A minibinder against a dienelactone hydrolase domain

Target, a dienelactone hydrolase domain-containing protein from the Terrabacteria group: MVGFCFGGGITWRVATQMPELKAAVPFYGPNPPLEDVPNVKAAILAMYGGTDTRINAGIPAVEDALKKNNKTFEKMIYDGAGHAFNNDTGGSYNANAAKDAWTKTLAWFEKYLRA

Starting binder, 90 residues: RRVLFSDDLPDEVLSDDELIRLLSSLAGAIVIVLAPDDDDDPMSPAEMRRFIRRKAESLADVFPDRVFRPRRFRTADGRSVVIAASRRLR

Modelled complex:
Amino acid sequence: MVGFCFGGGITWRVATQMPELKAAVPFYGPNPPLEDVPNVKAAILAMYGGTDTRINAGIPAVEDALKKNNKTFEKMIYDGAGHAFNNDTGGSYNANAAKDAWTKTLAWFEKYLRA
Amino acid sequence: RRVLFSDDLPDEVLSDDELIRLLSSLAGAIVIVLAPDDDDDPMSPAEMRRFIRRKAESLADVFPDRVFRPRRFRTADGRSVVIAASRRLR
């Protein structure tokens, strides 16, 4: 599952509630309830913009919870990119970050959906 | 051609919990969830369709045995959501 903005937050929450989910890629999504992180079974690749201070304030807490529970977790923080950097219709679009993040998303799905 | 989009009816309204339950029922699917932040990153319906189509086509190139069917929803607080879920071709 891949989700964007509020949909990134929904992707996080589904990852805490769906044990059959194999891979999840939240883009600039707010954290799920941290008490639910032990329920995660999916391999998580989380995408963040480096200037997205509101969302990024939550990264240390969610990363710590995932690591404490031995979950498969990676993140990308794109320096110079803001919130919604993958939205090619908006003023926050960052072409280099968007291309790299989507390439990594496809690779993550190939790794964990074809395994 | 692997993305089938309908524009003919008002969006179904779901609570956040109903939305998560729906998404959690899609076992075996590849799913794209687009829900823009209304204040920070507004998107028109046409922009949402183009975004979803591009992402779904990109996924279908990597997973050519899948077709994506976007559906539109709203949350109870009026947020626009598009979910594109895959189905395997036989």
């Amino acid at each position: 599952m891949v989700g964007f903005c509020f949909g990134g937050g929904i992707t996080w929450r589904v990852a805490t509630q769906m044990p059959e989910l194999k891979a999840a890629v939240p883009f600039y999504g707010p954290n799920p309830p941290l008490e639910d992180v032990p329920n995660v079974k999916a391999a998580i690749l989380a995408m963040y913009g480096g200037t997205d201070t509101r969302i990024n304030a939550g990264i240390p807490a969610v990363e710590d919870a995932l690591k404490k529970n031995n979950k498969t977790f990676e993140k990308m923080i794109y320096d110079g990119a803001g919130h919604a950097f993958n939205n090619d219709t908006g003023g926050s679009y960052n072409a280099n970050a968007a291309k790299d993040a989507w390439t990594k998303t496809l690779a993550w799905f190939e790794k964990y959906l074809r395994a | 051609r692997r993305v089938l989009f309908s524009d003919d009816l008002p969006d179904e309204v779901l609570s956040d919990d109903e939305l998560i339950r729906l998404l959690s029922s899609l076992a075996g699917a590849i799913v794209i969830v687009l829900a823009p932040d209304d204040d920070d990153d507004p998107m028109s319906p046409a922009e949402m369709r183009r975004f979803i189509r591009r992402k779904a086509e990109s996924l279908a190139d990597v997973f050519p045995d899948r077709v994506f069917r976007p559906r539109r929803f709203r949350t109870a607080d009026g947020r626009s959501v598009v979910i594109a879920a895959s189905r395997r071709l036989r």

The site centers on the target's first strand, M1 to F4, which pairs with the binder's second strand. On one side, the binder's first helix lies against target I10, R13, V14 and M18. On the other, its second helix and the following loop cover target W102, L106, F109 and L113. An acidic binder loop reaches target R54, H83 and N87.

All structures and binding verdicts here come from computation, not experiment. Each step mutates the parent sequence, the best design so far, and is judged against it. Mutations always refer to the binder.

Step 1. L23F+P36L+K55L+L59K alters both helices and a loop. Binder L23 rests on target M1 and V14, P36 grazes target C5, K55 hydrogen-bonds to target N86 and lies against W102, and L59 sits among target W102, L106 and F109. The combination is predicted to be strongly deleterious. The model cannot place the binder reliably, so there are no new contacts to read. A lysine in the hydrophobic patch is a plausible cause, though not an isolated one.

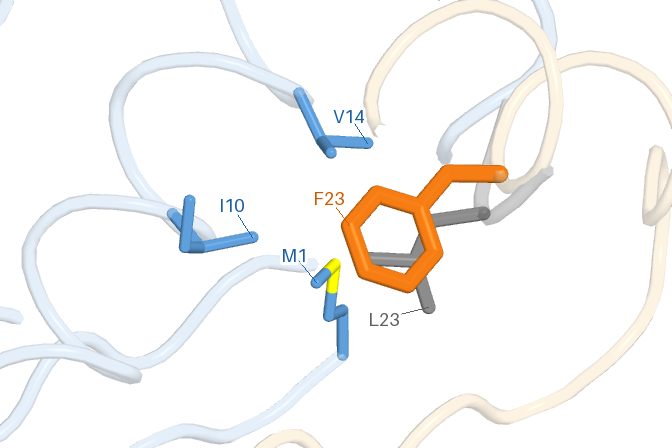
L23F beside target M1, I10 and V14, with the old side chain gray, the new one orange and target residues blue. Throughout, dashed lines are the polar contacts of just the one model drawn; the discussion ignores those that don't recur across predictions.

Step 2. P36I+F63V+P64Y changes loop positions. Binder F63 nestles against target F109, E110, L113 and R114, while P36 and P64 only brush target C5 and R114, respectively. The predicted effect is strongly deleterious. Binder I36 reaches target F6 and G7, but V63 hardly meets its neighbors, Y64 adds nothing, and backbone hydrogen bonds to target F4 and F6 disappear. Lost aromatic packing and weaker strand pairing may both contribute.

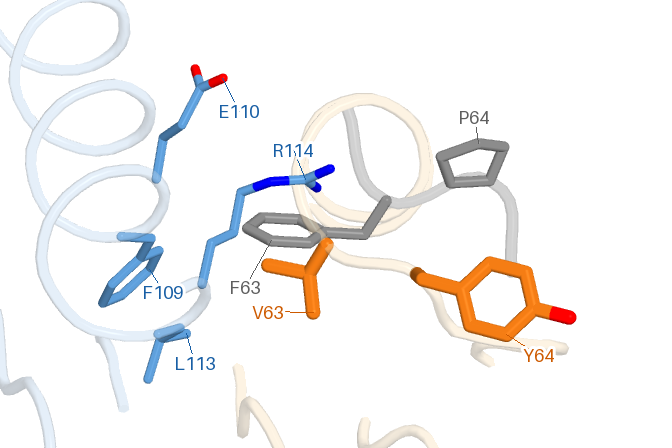
F63V and P64Y with target F109, E110, L113 and R114.

Step 3. E47D shortens an acidic side chain in the second helix that leans on target T89. It is predicted to be neutral, and the parent sequence stands. Aspartate keeps both the contact and the charge, so the extra methylene appears unnecessary.

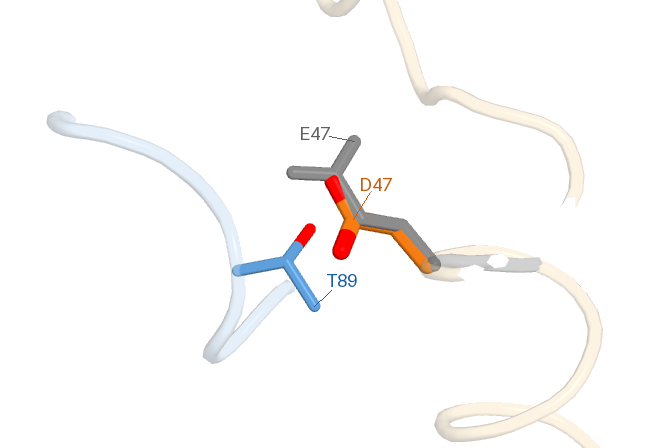
E47D next to target T89.

Step 4. I20H+L23Y+I32Y puts rings in place of aliphatic side chains. Binder I20 covers target I10, R13 and V14, L23 meets target M1 and V14, and I32 touches target V2. Together they are predicted to be strongly deleterious. Binder H20 hydrogen-bonds to target Q17 but leaves the old patch, while both tyrosines gain neighbors. The salt bridge from binder D17 to target R13 is lost, as is the contact of binder S24 with target M18, suggesting that the added bulk displaces the first helix.

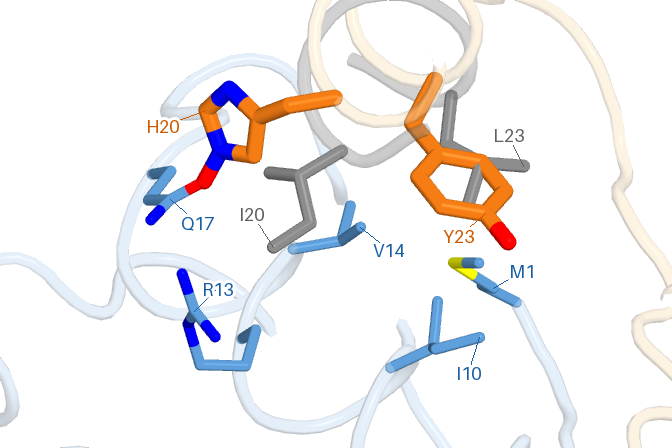
L23Y and I20H with target M1, I10, R13, V14 and Q17.

Step 5. I32W enlarges the strand residue that lies against target V2. This mutation alone is predicted to be strongly deleterious, and no dependable model of the complex emerges. The indole ring probably needs more room than the paired strands allow.

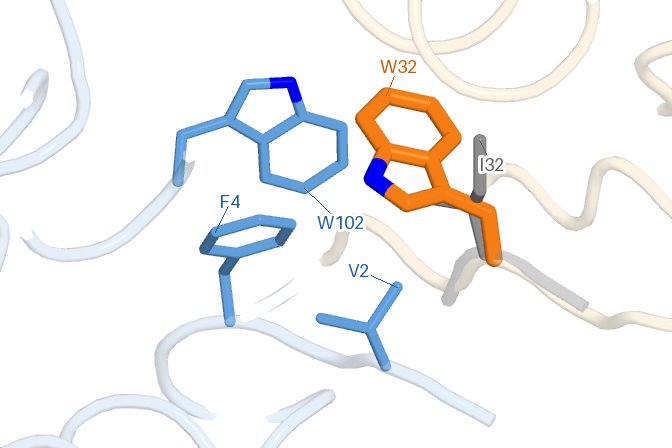
I32W near target V2, F4 and W102.

Step 6. D16K+S24K+V31I+L34I spans the first helix and second strand. Binder D16 skims target F6 and R13, S24 touches target M18, V31 contacts target M1 and pairs with V2, and L34 grazes target F4. The set is predicted to be deleterious. The strand residues keep their roles and binder K24 adds target Q17. However, binder K16 meets target I10 with its charge close to R13, and the bridge from binder D17 to that arginine breaks. Repulsion is a reasonable suspect.

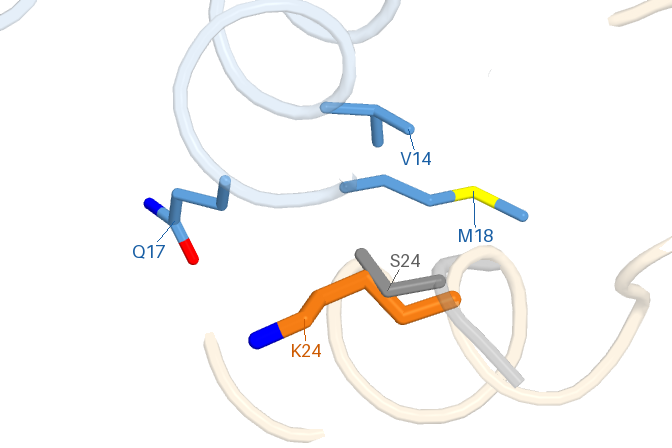
S24K with target V14, Q17 and M18.

Step 7. D11V replaces a loop aspartate that has no lasting contact with the target. The mutation is predicted to be beneficial and enters the parent sequence. Valine also stays clear of the target, and the only reported difference is that binder F51 loses touch with target N87. The contacts do not explain the gain.

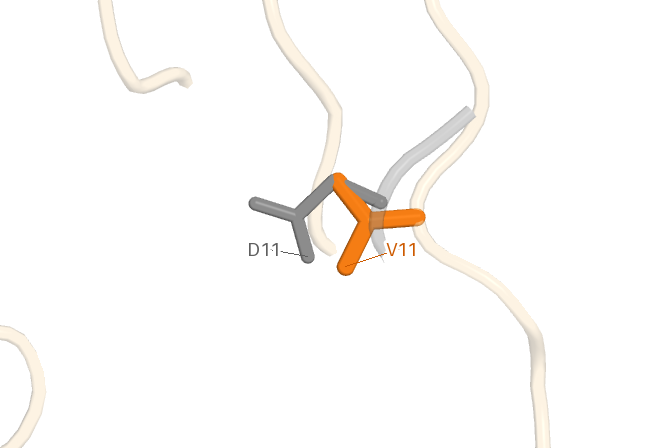
D11V, with no target residue near enough to draw.

Step 8. F51M exchanges the second-helix ring resting on target F4 for a flexible chain. The prediction is neutral, so phenylalanine stays. Methionine contacts target N87 instead, and binder T75 picks up target F6. This position apparently tolerates another sizable nonpolar residue.

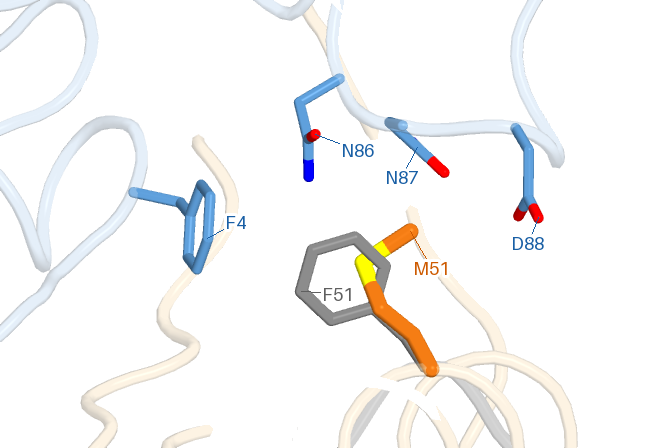
F51M among target F4, N86, N87 and D88.

Step 9. I20N+A27S+V62D introduces polar groups. Binder I20 lies over target I10, R13 and V14, A27 brushes target M18, and V62 touches target L106 and E110 while its backbone hydrogen-bonds to target R114. These mutations are predicted to be deleterious. Binder N20 and S27 make only glancing contacts, and D62 loses the hydrogen bond and sets its charge beside target E110. The bridge to target R13 also goes. Poorer nonpolar coverage and repulsion could each be responsible.

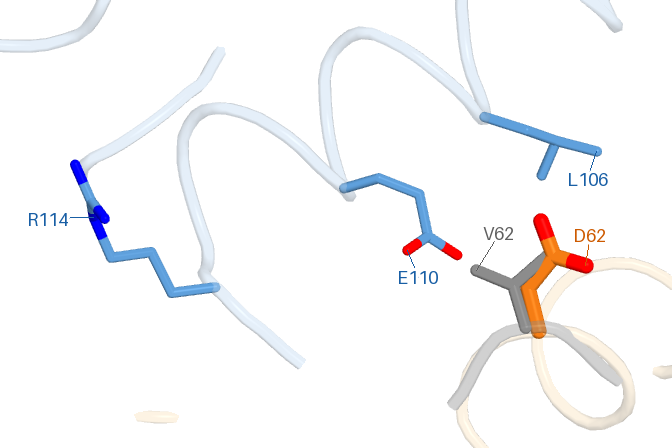
V62D with target L106, E110 and R114.

Step 10. In L26I+V31W+L34V+D41N, binder L26 and L34 start at the fringes of target M18 and F4, respectively. Binder V31 contacts target M1 and pairs with V2, and D41 meets target C5, A84 and N87, hydrogen-bonding to the last. A strongly deleterious effect is predicted. Binder N41 preserves the aspartate's contacts, and I26 and V34 remain peripheral. Binder W31 loses both packing and pairing, and the first helix lets go of target M1 and I10, which makes tryptophan the likeliest cause.

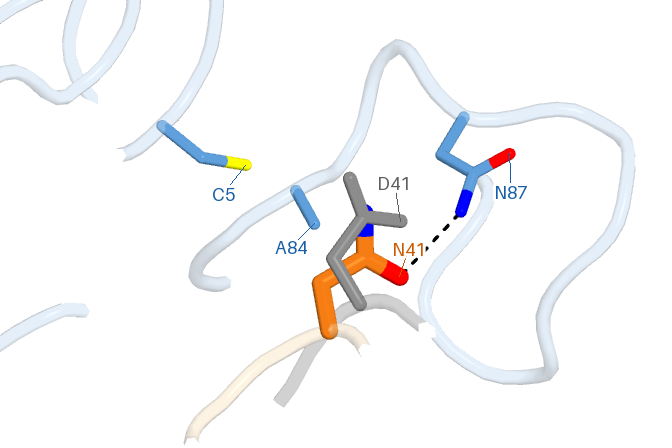
D41N with target C5, A84 and N87.

Step 11. A35G+F51M+R79V+S80A mostly concerns the surroundings of target F6. Binder A35 and R79 both touch that ring, and the A35 backbone bonds to target F6 and G7. Binder F51 rests on target F4, and S80 has no regular partner. The step is predicted to be strongly deleterious. Binder G35 loses the backbone bonds and V79 disengages, although A80 reaches target F6 and M51 meets target N86 and N87. Since F51M alone is neutral, suspicion falls on the others, perhaps on glycine loosening the strand's end.

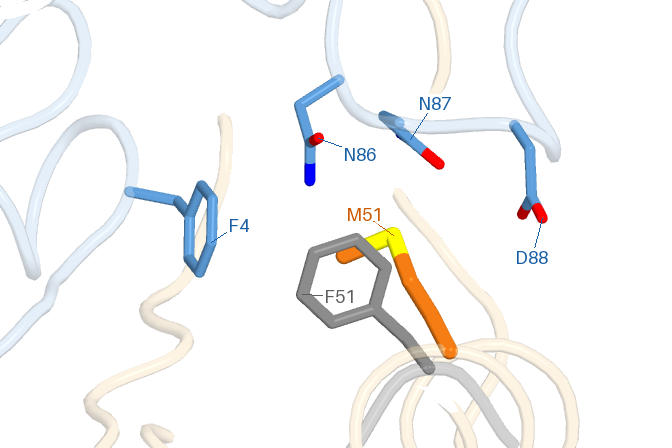
F51M with target F4, N86, N87 and D88.

Step 12. V33Y+D37M+E47A+T75I removes acids and adds nonpolar surface. Binder V33 touches target M1 and G7 and pairs with V2 and F4. Binder D37 forms a salt bridge with target R54 and hydrogen-bonds to target H83 and the F6 backbone. Binder E47 meets target T89, and T75 skims target F6. The outcome is predicted to be strongly deleterious. Binder Y33 stays paired and reaches target I10, A47 keeps its contact, and M37 and I75 settle against target F6. The polar network of D37 vanishes, however, and the first helix loses contacts with target I10 and R13. The added packing seems a poor substitute.

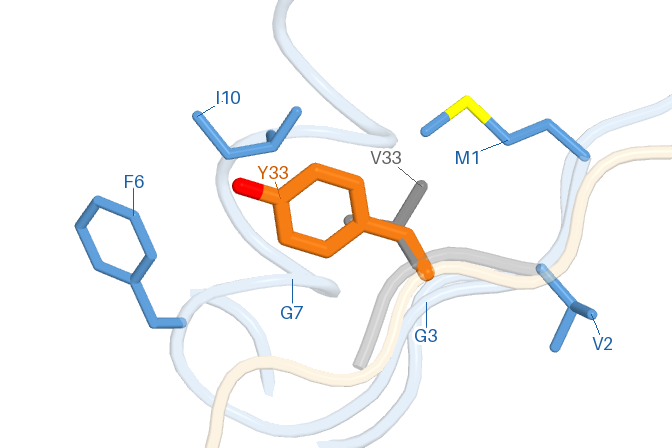
V33Y with target M1, V2, G3, F6, G7 and I10.

Step 13. I20V+A27K+D40E+E47D involves both helices and nearby loops. Binder I20 covers target I10, R13 and V14, A27 grazes target M18, D40 bridges to target R54, and E47 touches target T89. The combination is predicted to be beneficial, and all of it passes into the parent sequence. Binder V20 keeps its patch and adds target Q17, K27 forms a salt bridge with target E20, and E40 retains its bridge while reaching target H83. Binder D47 behaves as before. Better charge pairing and fit may help, but no single mutation can take the credit.

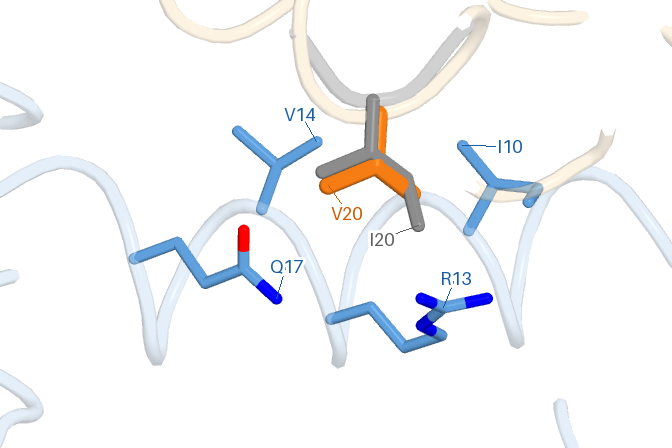
I20V with target I10, R13, V14 and Q17.

Step 14. R1Q+S6D+S24M changes binder R1 and S6, which lie away from the interface, and S24, which touches target M18. This set is predicted to be beneficial and is carried forward. Binder Q1 and D6 remain unengaged, while M24 stretches across target Q17 and M18. Nonpolar coverage there may help, though lysine reaches the same residues in deleterious step 6, and neither substitution is tested alone.

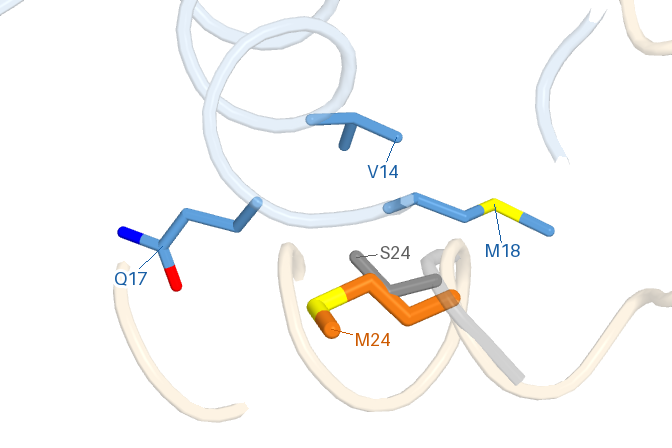
S24M with target V14, Q17 and M18.

Step 15. K27H replaces the lysine that forms a salt bridge with target E20. The exchange is predicted to be neutral, and lysine is retained. Histidine hydrogen-bonds to the same glutamate, suggesting that a polar partner can serve without a full positive charge.

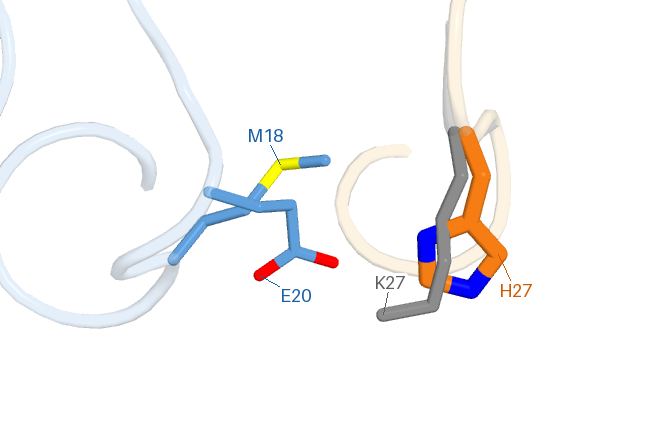
K27H beside target M18 and E20.

Step 16. I30Y+I32A+L34Y+A35G remodels the second strand. Binder I30 touches target L113, I32 lies on target V2 and F4, L34 brushes target F4, and A35 contacts target F6 and bonds to the backbone of F6 and G7. The prediction is strongly deleterious. The tyrosines engage target L113 and F4, but binder A32 hardly reaches target V2, and G35 shifts its bonds to target F4 and F6. Binder L59 also loses target L106. An underfilled position 32 and altered pairing are plausible reasons.

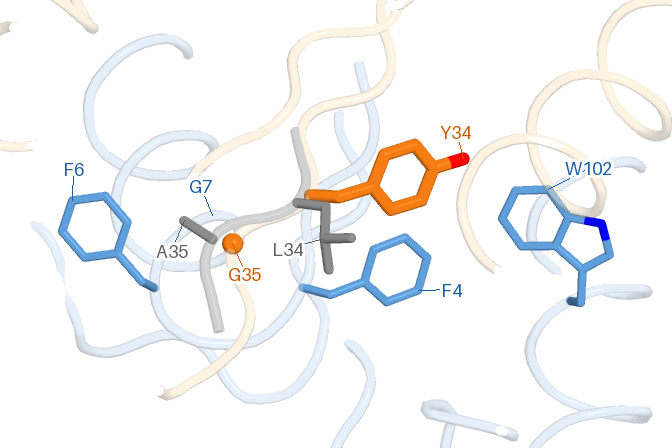
A35G and L34Y with target F4, F6, G7 and W102.

Step 17. E40Y substitutes for the glutamate that bridges to target R54 and touches H83. It is predicted to be neutral, leaving the parent sequence unchanged. Tyrosine lies against the arginine, and that contact may offset the missing salt bridge.

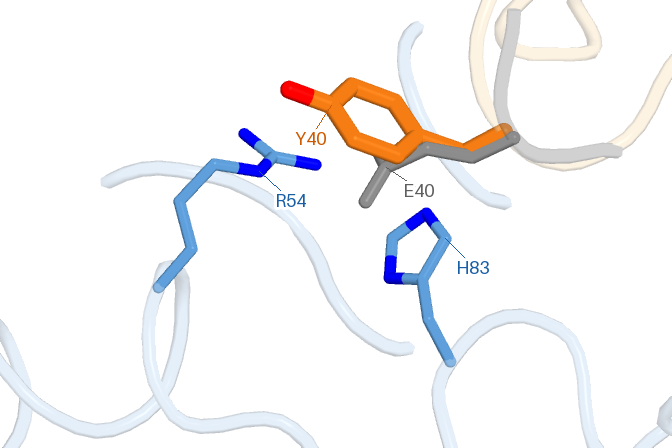
E40Y with target R54 and H83.

Step 18. L23T+E40T+F63L shrinks side chains across the site. Binder L23 meets target M1 and V14, E40 engages target R54 and H83, and F63 fits against target F109, E110, L113 and R114. Jointly they are predicted to be strongly deleterious. Binder T23 keeps its neighbors, but T40 loses target R54 and L63 only skims target F109 and L113. A backbone bond to target G7 also disappears. As in step 2, a smaller residue seems unable to fill the space at 63, though its share of the loss is unknown.

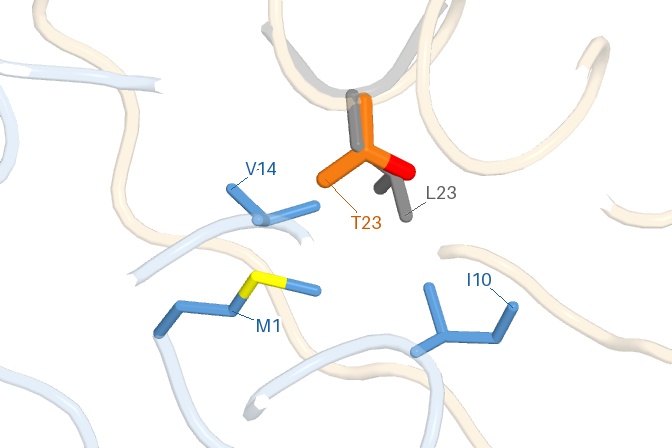
L23T with target M1, I10 and V14.

The best design is that of step 14, carrying R1Q+S6D+D11V+I20V+S24M+A27K+D40E+E47D. It is predicted to be far better than the start, with a confidently modelled interface.

Final binder: QRVLFDDDLPVEVLSDDELVRLLMSLKGAIVIVLAPDDDEDPMSPADMRRFIRRKAESLADVFPDRVFRPRRFRTADGRSVVIAASRRLR

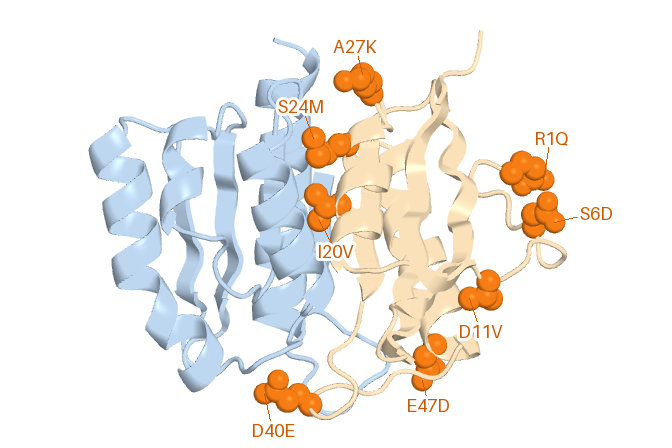
The final complex, with the target pale blue, the binder pale orange and side chains that differ from the start as orange spheres.

For this target, the predictions favor a binder strand paired with target V2 to G7, with compact nonpolar side chains at binder 31, 32 and 33 and alanine at 35. Tryptophan at 32 is the clearest thing to avoid. Evidence against bulk at 31 and glycine at 35 comes only from combined mutations, as does most of what follows.

On the flanks, the predictions favor aliphatic residues at binder 19, 20 and 23 over target M1, I10 and V14, with methionine at 24 beside target M18. Binder L59, V62 and a full-sized aromatic ring at 63 suit the hydrophobic surface from target W102 to L113.

At the rim, the favored designs keep binder D17 opposite target R13, D37 against target R54 and H83, and a hydrogen bond from binder 41 to target N87. They avoid positive charge near target R13 and negative charge near target E110. Single mutations predict some freedom elsewhere in the binder: lysine or histidine at 27, glutamate or tyrosine at 40, either acid at 47, and phenylalanine or methionine at 51. Valine is favored over aspartate at binder 11, for reasons the interface does not reveal.